Swaps in a minibinder against a hemerythrin-like protein

The target is a hemerythrin-like domain-containing protein from Cytophagales.

Target sequence: MKRHQSLIPFSKFHRSCLFLALIAKENAPDVKGYPTDLAGKIDYANSFYKQALQEHFAMESKLWNYVSSKSDLLKNIVMDLQIERNKLNDLFFALDQSRSAEILYELGDLFEKHVRKEERVLFQQIQKDLTEEELSEIPKLSA

Starting binder sequence: MLTFEEQSDRTMKNLAQEIIASGSNSDRSRRILRAILDIFLLDDDYDEEEIKFLSSIRSYLRKN

In silico complex, binder last:
Amino acid sequence: MKRHQSLIPFSKFHRSCLFLALIAKENAPDVKGYPTDLAGKIDYANSFYKQALQEHFAMESKLWNYVSSKSDLLKNIVMDLQIERNKLNDLFFALDQSRSAEILYELGDLFEKHVRKEERVLFQQIQKDLTEEELSEIPKLSA
Amino acid sequence: MLTFEEQSDRTMKNLAQEIIASGSNSDRSRRILRAILDIFLLDDDYDEEEIKFLSSIRSYLRKN
């Protein structure tokens, strides 16, 4: 299913989320210009969270609140994603405090699964359940 | 100044092109290219340069 224009900005940011998940993996590739050591990866993840991801989560919460009222399926999907979002926030906090490789790997794994559920389950269902008029309201949530 | 979004896109494109240019056929190189392809397939909003980029990854993966 083609990504609706109103959701493309969220999907484009999700590329950077999946990139973080890629470099956070235990067997991550060496990426030029990015850290390859544990401490550097943790610093990158902390910076991404504070400078970009928290803002993305705030905008995404507006989207989730808007779509959750449109169908029972959307409500249930958002509730599930919110549980995962809470765990992700806890993992980012724990990573900053403990600077643990185990937390980084768990974070990368959950973050990838979370983002892919947003794309494959939530966004697909949004496009099925919302009318074109309702979809057109999504860009206005950030105005 | 580049956003995290812009920087990660550029970086992934550069990494994929480096692997393709090297001619590497390793399992690791193929997994990295597949991962990058799957990241860019999240949406359908591609310019002409991105269409060519994705095609080059697909072609590389298909040859082996």
């Amino acid at each position: 299913m083609k990504r609706h224009q109103s959701l493309i900005p969220f999907s484009k940011f999700h590329r950077s989320c999946l990139f973080l998940a890629l470099i956070a993996k235990e067997n991550a590739p060496d990426v030029k210009g990015y850290p390859t050591d544990l401490a550097g990866k943790i610093d990158y993840a902390n910076s991404f969270y504070k400078q970009a991801l928290q803002e993305h989560f705030a905008m995404e919460s507006k989207l989730w609140n808007y779509v959750s009222s449109k169908s029972d399926l959307l409500k249930n999907i958002v509730m599930d994603l919110q549980i995962e979002r809470n765990k992700l926030n806890d993992l980012f906090f724990a990573l900053d405090q403990s600077r643990s490789a185990e937390i980084l790997y768990e974070l990368g794994d959950l973050f990838e699964k979370h983002v892919r559920k947003e794309e494959r389950v939530l966004f697909q269902q949004i496009q099925k359940d919302l009318t074109e008029e309702e979809l057109s309201e999504i860009p206005k949530l950030s105005a | 100044m580049l956003t995290f979004e812009e920087q990660s896109d550029r970086t992934m494109k550069n990494l994929a092109q480096e692997i393709i240019a090297s001619g590497s056929n390793s399992d690791r190189s193929r997994r990295i290219l597949r991962a990058i392809l799957d990241i860019f397939l999240l949406d359908d909003d591609y310019d002409e340069e991105e269409i060519k980029f994705l095609s080059s990854i697909r072609s590389y993966l298909r040859k082996n």

All structures and outcomes here come from computed predictions of the interface, not from measurements.

Trial 1. I'm thinking about p.Met12Gln/p.Ile39Val/p.Asp44Val for the binder. Is it worth it?

Prediction: Probably not; binding is predicted to fall sharply. Binder Gln12 and Val39 still touch the same target residues, but offer less nonpolar surface. Val44 trades contacts with target Lys2 and Arg3 for Ile8, and neighbouring binder Asp45 loses its hydrogen bond to target Lys12. The starting design remains the baseline, as swaps carry forward only after a predicted gain.

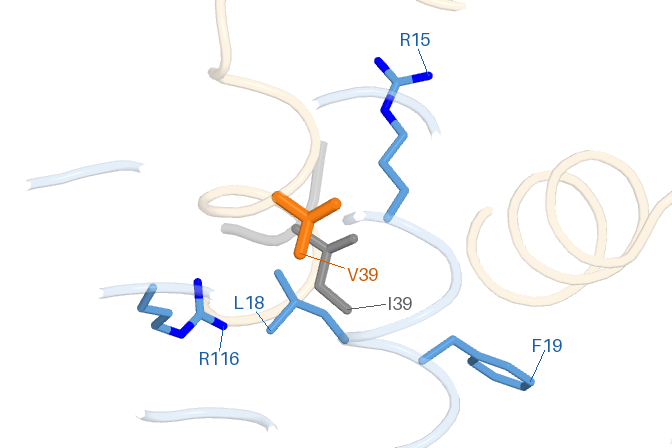
The p.Ile39Val swap, old side chain gray and new orange, with target Arg15, Leu18, Phe19 and Arg116 in blue. Each close-up shows one of several predicted models, with close polar atoms joined by dashes; the text counts only contacts that most of the models share.

Trial 2. Does p.Ser8Ala/p.Phe40Lys/p.Asp45Glu make the binder–target association less stable?

Prediction: Yes, the modelled association becomes much less stable. Binder Lys40 puts a positive charge beside target Arg15, where a ring lay before. Glu45 keeps the charge of Asp45 but loses its contacts with target Ile8 and Lys12, including a salt bridge. Repulsion and a poorer loop fit may both contribute.

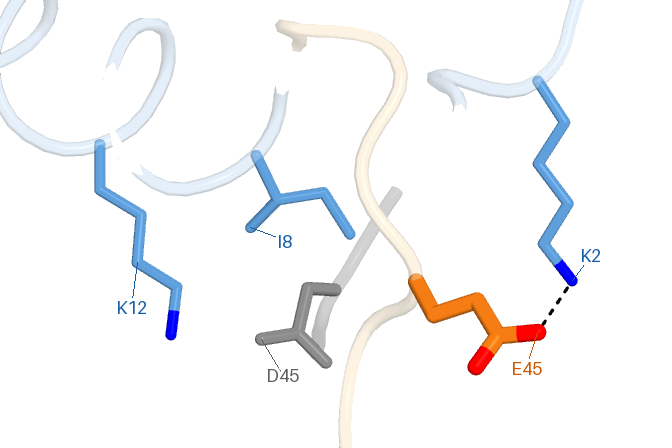
The p.Asp45Glu swap with target Lys2, Ile8 and Lys12.

Trial 3. Could you tell me whether p.Phe4Trp/p.Thr11Ala/p.Ala35Glu loses or gains affinity relative to the baseline?

Prediction: It gains predicted affinity. On the binder's first helix, Trp4 occupies the same site beside target Tyr44 and Phe48 and adds a hydrogen bond to Gln51, while Ala11 keeps touching target Phe19 and Tyr34. On the second helix, Glu35 reaches target Leu22 and pairs with Lys25, despite nearby Glu112. No swap can be credited alone, and all three enter the baseline.

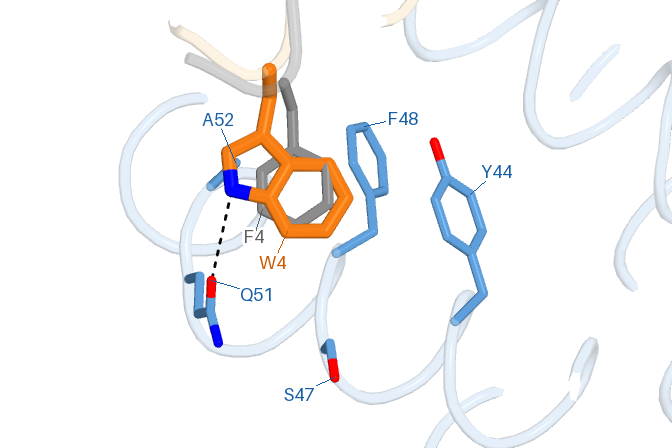
The p.Phe4Trp swap with target Tyr44, Ser47, Phe48, Gln51 and Ala52.

Trial 4. Is p.Glu5Gln/p.Arg28Gln/p.Leu42Glu worth making?

Prediction: Probably not; a large drop in binding is expected. Binder Leu42 rests against target His14, Leu18 and Glu119. Glutamate gives up that packing and sits near the like-charged Glu119, although it pairs with target Arg3 and Arg120. The binder shifts, and its Glu35 loses the salt bridge to target Lys25. The new ion pairs apparently fail to compensate.

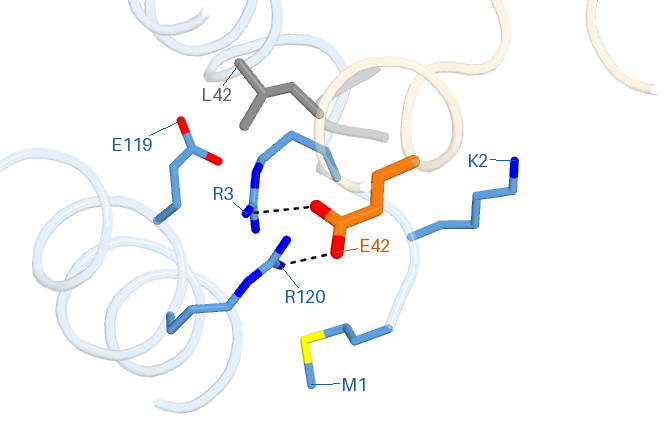
The p.Leu42Glu swap with target Arg3, Glu119 and Arg120, the old binder overlaid on the new pose.

Trial 5. Does p.Ala11Glu/p.Leu42Arg/p.Asp43Asn make the association less stable?

Prediction: Yes, computed stability falls steeply. Binder Arg42 finds no lasting partner, neutral Asn43 loses the salt bridges to target Lys12 and Arg15, and Glu11 leaves target Phe19. Nonpolar packing and charge pairing go together, so their costs cannot be separated.

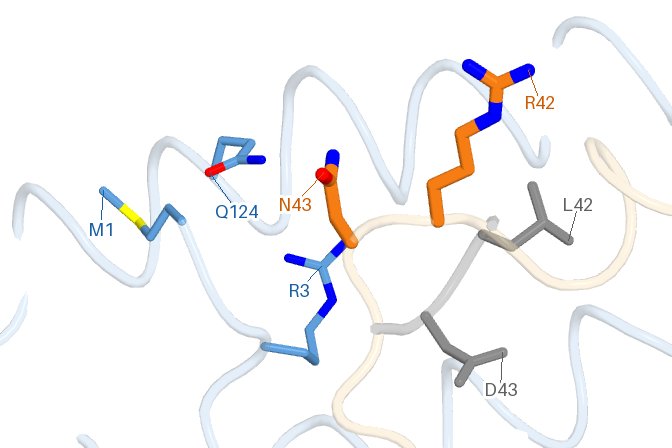
The p.Leu42Arg/p.Asp43Asn swaps with target Met1, Arg3 and Gln124, the old binder overlaid on the new pose.

Trial 6. Would p.Ser8Asp/p.Leu15Glu/p.Glu18Tyr lose or gain affinity against the baseline?

Prediction: It loses a great deal of predicted affinity. Binder Asp8 gains hydrogen bonds to target Ser16, Tyr34 and Tyr44, but places a charge against Phe19. Binder position 15 moves from target Pro29 to Val31, and Tyr18 stays unengaged. Stripping water from acids beside nonpolar residues may cost more than the bonds repay.

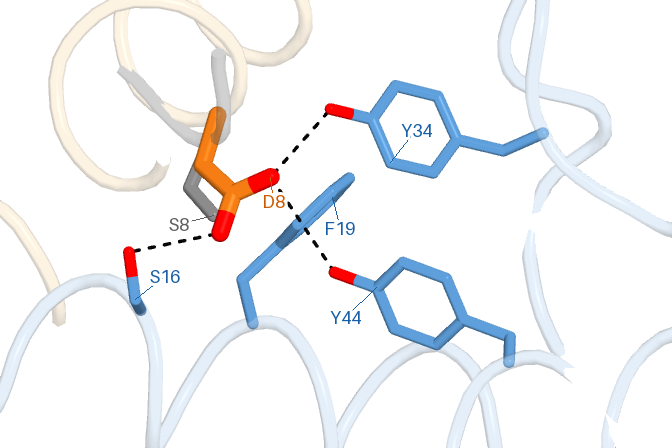
The p.Ser8Asp swap with target Ser16, Phe19, Tyr34 and Tyr44.

Trial 7. I'm considering p.Trp4Phe/p.Ser8Ala/p.Arg58Lys. Is it worthwhile?

Prediction: Not for binding; little change is expected, and the baseline stays. Binder Phe4 keeps tryptophan's packing partners without the hydrogen bond to target Gln51. Ala8 still meets target Ser16 and Phe19, and binder position 58 has no steady contact either way. This suggests that the ring at position 4 matters more than its hydrogen bond.

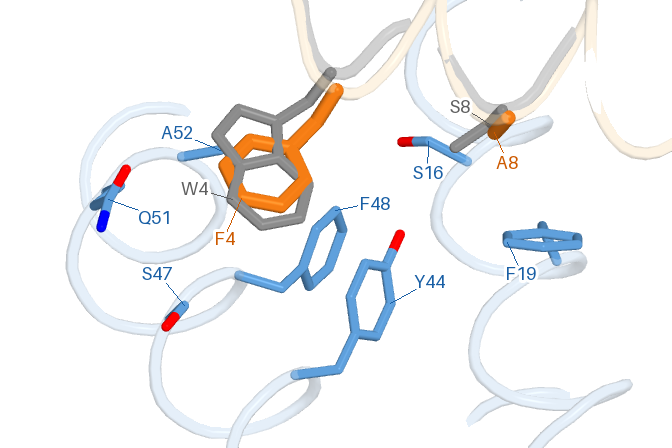
The p.Trp4Phe/p.Ser8Ala swaps with target Ser16, Phe19, Tyr44, Phe48 and Gln51.

Trial 8. Does p.Gln7Met/p.Asp9Ile/p.Phe40Met make the complex less stable?

Prediction: Yes, it is predicted to be less stable. Binder Ile9 cannot replace the salt bridge from Asp9 to target Arg15, though Met40 still lies against that arginine. As the binder shifts, position 7 exchanges target Tyr34 for Phe19, and binder Ser8 loses its packing. The missing acid is one plausible cause.

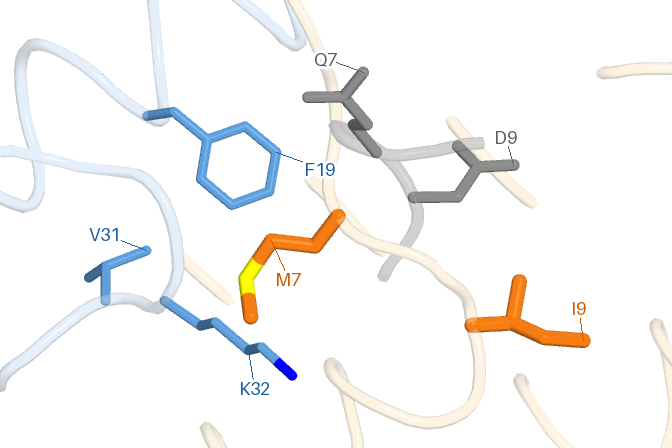
The p.Gln7Met/p.Asp9Ile swaps with target Phe19, Val31 and Lys32, the old binder overlaid on the new pose.

Trial 9. Could you say whether p.Glu18Tyr/p.Arg28Thr/p.Leu42Ser loses or gains affinity?

Prediction: It loses modelled affinity by a wide margin. Binder Ser42 makes a backbone hydrogen bond to target Arg3 but lacks leucine's contacts with His14, Leu18 and Glu119. Binder Thr28 drops the bonds to target Asn27 and Ala28, and the pose changes. Serine is probably too small and polar to stand in for leucine.

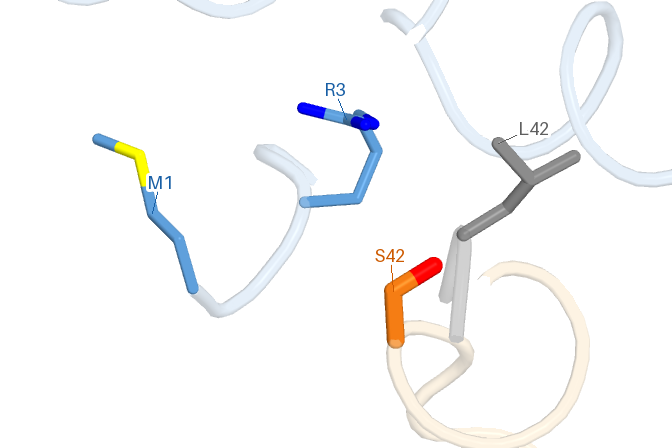
The p.Leu42Ser swap with target Met1 and Arg3, the old binder overlaid on the new pose.

Trial 10. Would p.Trp4Val/p.Glu35Phe/p.Asp45Leu be worth it?

Prediction: Probably not; binding is predicted to fall. Binder Val4 reaches only target Phe48 in the site tryptophan filled. Phe35 spreads over target Leu18 and Leu22, and Leu45 still touches target Ile8, but the salt bridges to Lys25 and Lys12 disappear. Extra nonpolar surface does not seem to offset these losses.

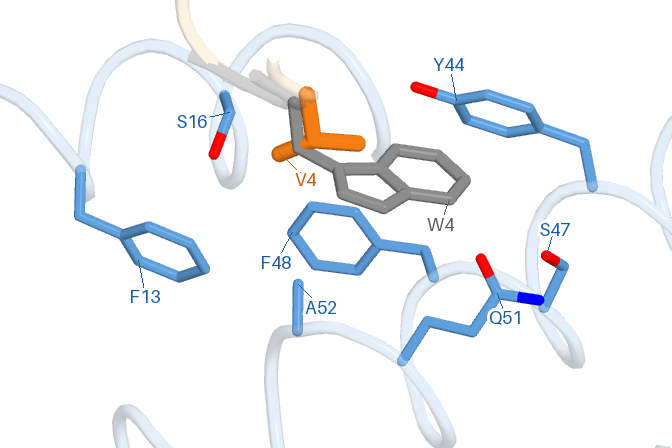
The p.Trp4Val swap with target Tyr44, Phe48, Gln51 and their neighbours.

Trial 11. Does p.Met12Trp/p.Leu15Val/p.Glu35Asp make the association less stable?

Prediction: Yes, the computed association is far less stable. The shorter binder Asp35 leaves target Leu22 and Lys25 for Arg116 and Arg120 in a shifted pose. Binder Trp12 keeps target Phe19 but loses Arg15, and Val15 meets target Val31 instead of Pro29. Side-chain size appears to matter even when charge is preserved.

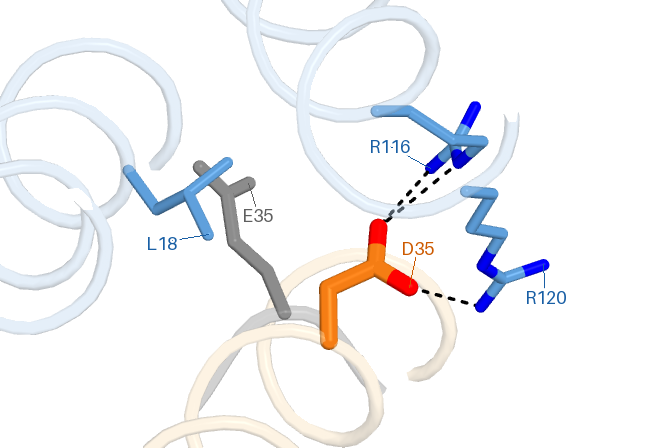
The p.Glu35Asp swap with target Leu18, Arg116 and Arg120, the old binder overlaid on the new pose.

Trial 12. Does p.Trp4Ile/p.Glu5Asp/p.Gln7Asp lose or gain affinity relative to the baseline?

Prediction: It suffers a large predicted loss. Binder Ile4, like valine, touches only target Phe48. Asp5 exchanges packing against target Phe13 for a backbone hydrogen bond to Ser16, and binder Asp7 only grazes target Tyr34. Branched aliphatic side chains seem poor substitutes for a ring at position 4, though the other swaps may share the blame.

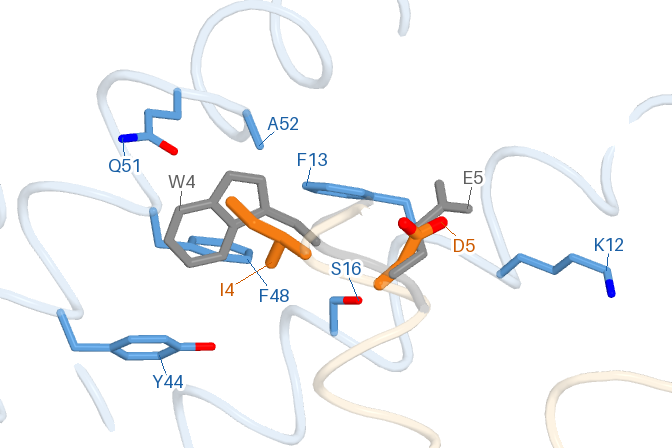
The p.Trp4Ile/p.Glu5Asp swaps with target Phe13, Ser16, Tyr44 and Phe48.

Trial 13. I'm thinking about p.Gln7Met/p.Arg28Lys/p.Asp38Ser. Is it worth it?

Prediction: Probably, yes. A gain in binding is predicted. Binder Ser38 forms a hydrogen bond to target Arg116, which Asp38 hardly reached, and Met7 keeps the backbone bond to target Tyr34. Binder Lys28 loses the bonds to target Asn27 and Ala28, but binder Leu41 gains a backbone bond to target Met1, and Asp43 settles against target Arg3 and Lys12. A closer fit at the end of the second helix may explain the gain. All three swaps join the baseline.

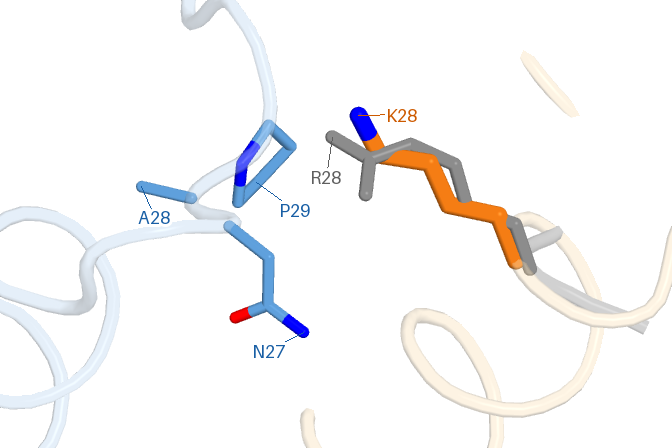
The p.Arg28Lys swap with target Asn27, Ala28 and Pro29.

Trial 14. Does p.Phe40Tyr/p.Asp43Leu/p.Asp45Asn make the complex less stable?

Prediction: Yes, lower stability is expected. Binder Tyr40 still lies against target Arg15, but Leu43 and Asn45 remove the loop's salt bridges to target Lys12 and Arg15. Binder Asp9 loses its bridge too. This basic patch appears to favor acidic partners.

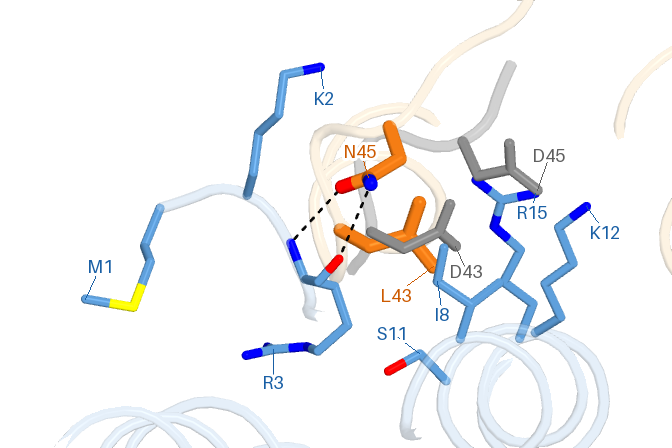
The p.Asp43Leu/p.Asp45Asn swaps with target Arg3, Ile8, Ser11, Lys12 and Arg15.

Trial 15. Can you tell me whether p.Glu5Leu/p.Ile39Arg/p.Asp44His loses or gains affinity?

Prediction: It loses predicted affinity heavily. Binder Ile39 sits against target Arg15 and Leu18; arginine leaves Arg15 and pairs with Glu112, but approaches the positive Lys25 and Arg116. Binder His44 gives up the bonds to the target backbone at Met1 and Arg3, and Leu5 leaves target Phe13. Crowded positive charge and a disturbed loop are likely contributors.

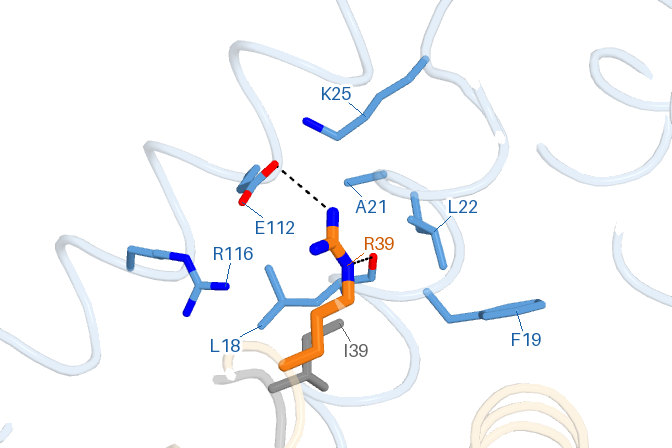
The p.Ile39Arg swap with target Leu18, Leu22, Lys25, Glu112 and Arg116.

Trial 16. Is p.Lys28Arg/p.Ile39Val/p.Leu42Ala worth trying?

Prediction: Probably not; much weaker binding is predicted. Binder Arg28 regains its bonds to target Asn27 and Ala28, but Ala42 no longer reaches target His14, Arg15 or Leu18. Val39 keeps its partners with a smaller side chain. Thinner packing around target Leu18 probably outweighs the restored bonds.

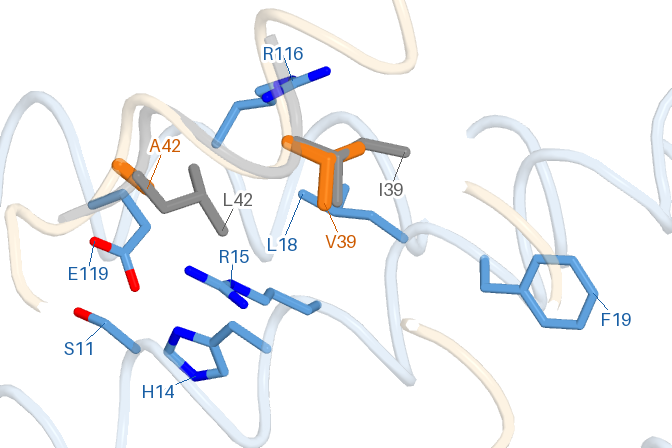
The p.Leu42Ala/p.Ile39Val swaps with target His14, Arg15, Leu18 and Glu119.

Trial 17. Does p.Lys28Glu/p.Asp44Asn/p.Tyr46His make the association less stable?

Prediction: No, modelled stability is about the same, and the baseline is kept. Binder positions 28 and 46 only brush the target before and after. Asn44 preserves the hydrogen bonds to the backbone of target Met1 and Arg3, suggesting that shape and bonding matter more than charge here.

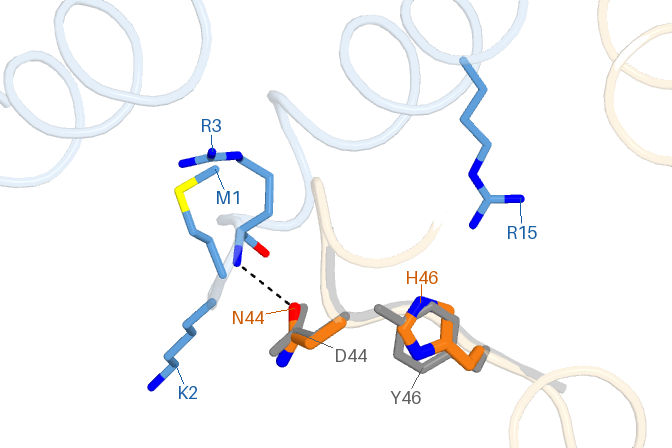
The p.Asp44Asn/p.Tyr46His swaps with target Met1, Lys2, Arg3 and Arg15.

Trial 18. Would p.Leu15Tyr/p.Ile32Asp/p.Asp43Glu lose or gain affinity against the baseline?

Prediction: It loses computed affinity. Binder Glu43 retains the salt bridges to target Lys12 and Arg15, and Tyr15 extends along target Pro29, Asp30 and Val31. Binder Asp32, however, scarcely meets Pro29, whose nonpolar ring presumably suits isoleucine better. Backbone bonds to target Met1 and Tyr34 also vanish, so the cause remains uncertain.

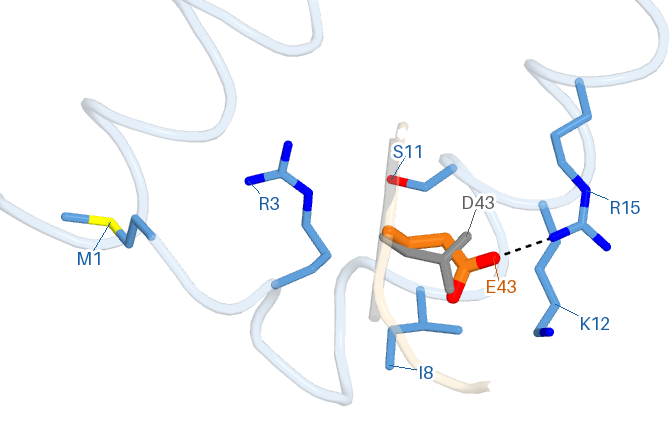
The p.Asp43Glu swap with target Arg3, Ser11, Lys12 and Arg15.

Which design comes out best? It is the one from trial 13, predicted to bind far better than the start, with a confidently modelled interface. It carries p.Phe4Trp/p.Gln7Met/p.Thr11Ala/p.Arg28Lys/p.Ala35Glu/p.Asp38Ser.

Final binder sequence: MLTWEEMSDRAMKNLAQEIIASGSNSDKSRRILREILSIFLLDDDYDEEEIKFLSSIRSYLRKN

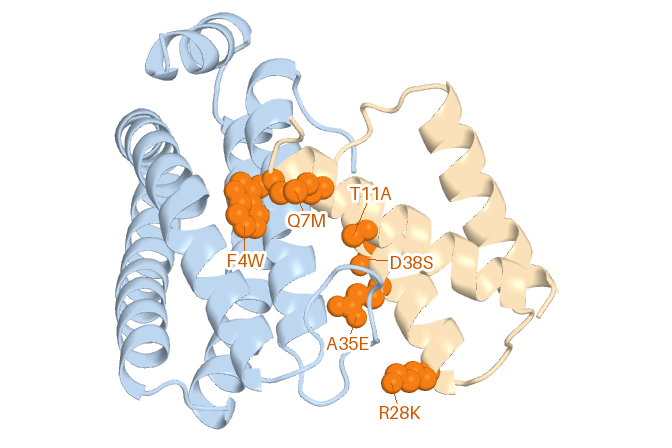
The whole final complex, target pale blue and binder pale orange, with side chains that differ from the start as orange spheres.

What does this target want from a binder? Because the swaps come in groups, each preference is an inference. On the first helix, the predictions favor an aromatic ring at position 4 against target Tyr44 and Phe48, small uncharged residues at 8 and 11 beside target Phe19, and Met12 alongside them. Binder Leu15 and Ile32 supply nonpolar cover for target Pro29. On the second helix, they favor Ile39 and Leu42 around target Leu18: every trial replacing either brings a large predicted loss. Binder Glu35 and Ser38 add polar links to target Lys25 and Arg116.

The predictions also favor acids facing target Lys12 and Arg15, notably binder Asp43 and Asp45, supported by Asp9 and Glu50. Aspartate or asparagine at 44 can hold the target's N-terminal backbone. They disfavor charged or smaller residues at 39 and 42, aliphatic replacements at 4, a positive charge at 40, and new acids against target Phe19 or Pro29, even where these offer extra hydrogen bonds or salt bridges.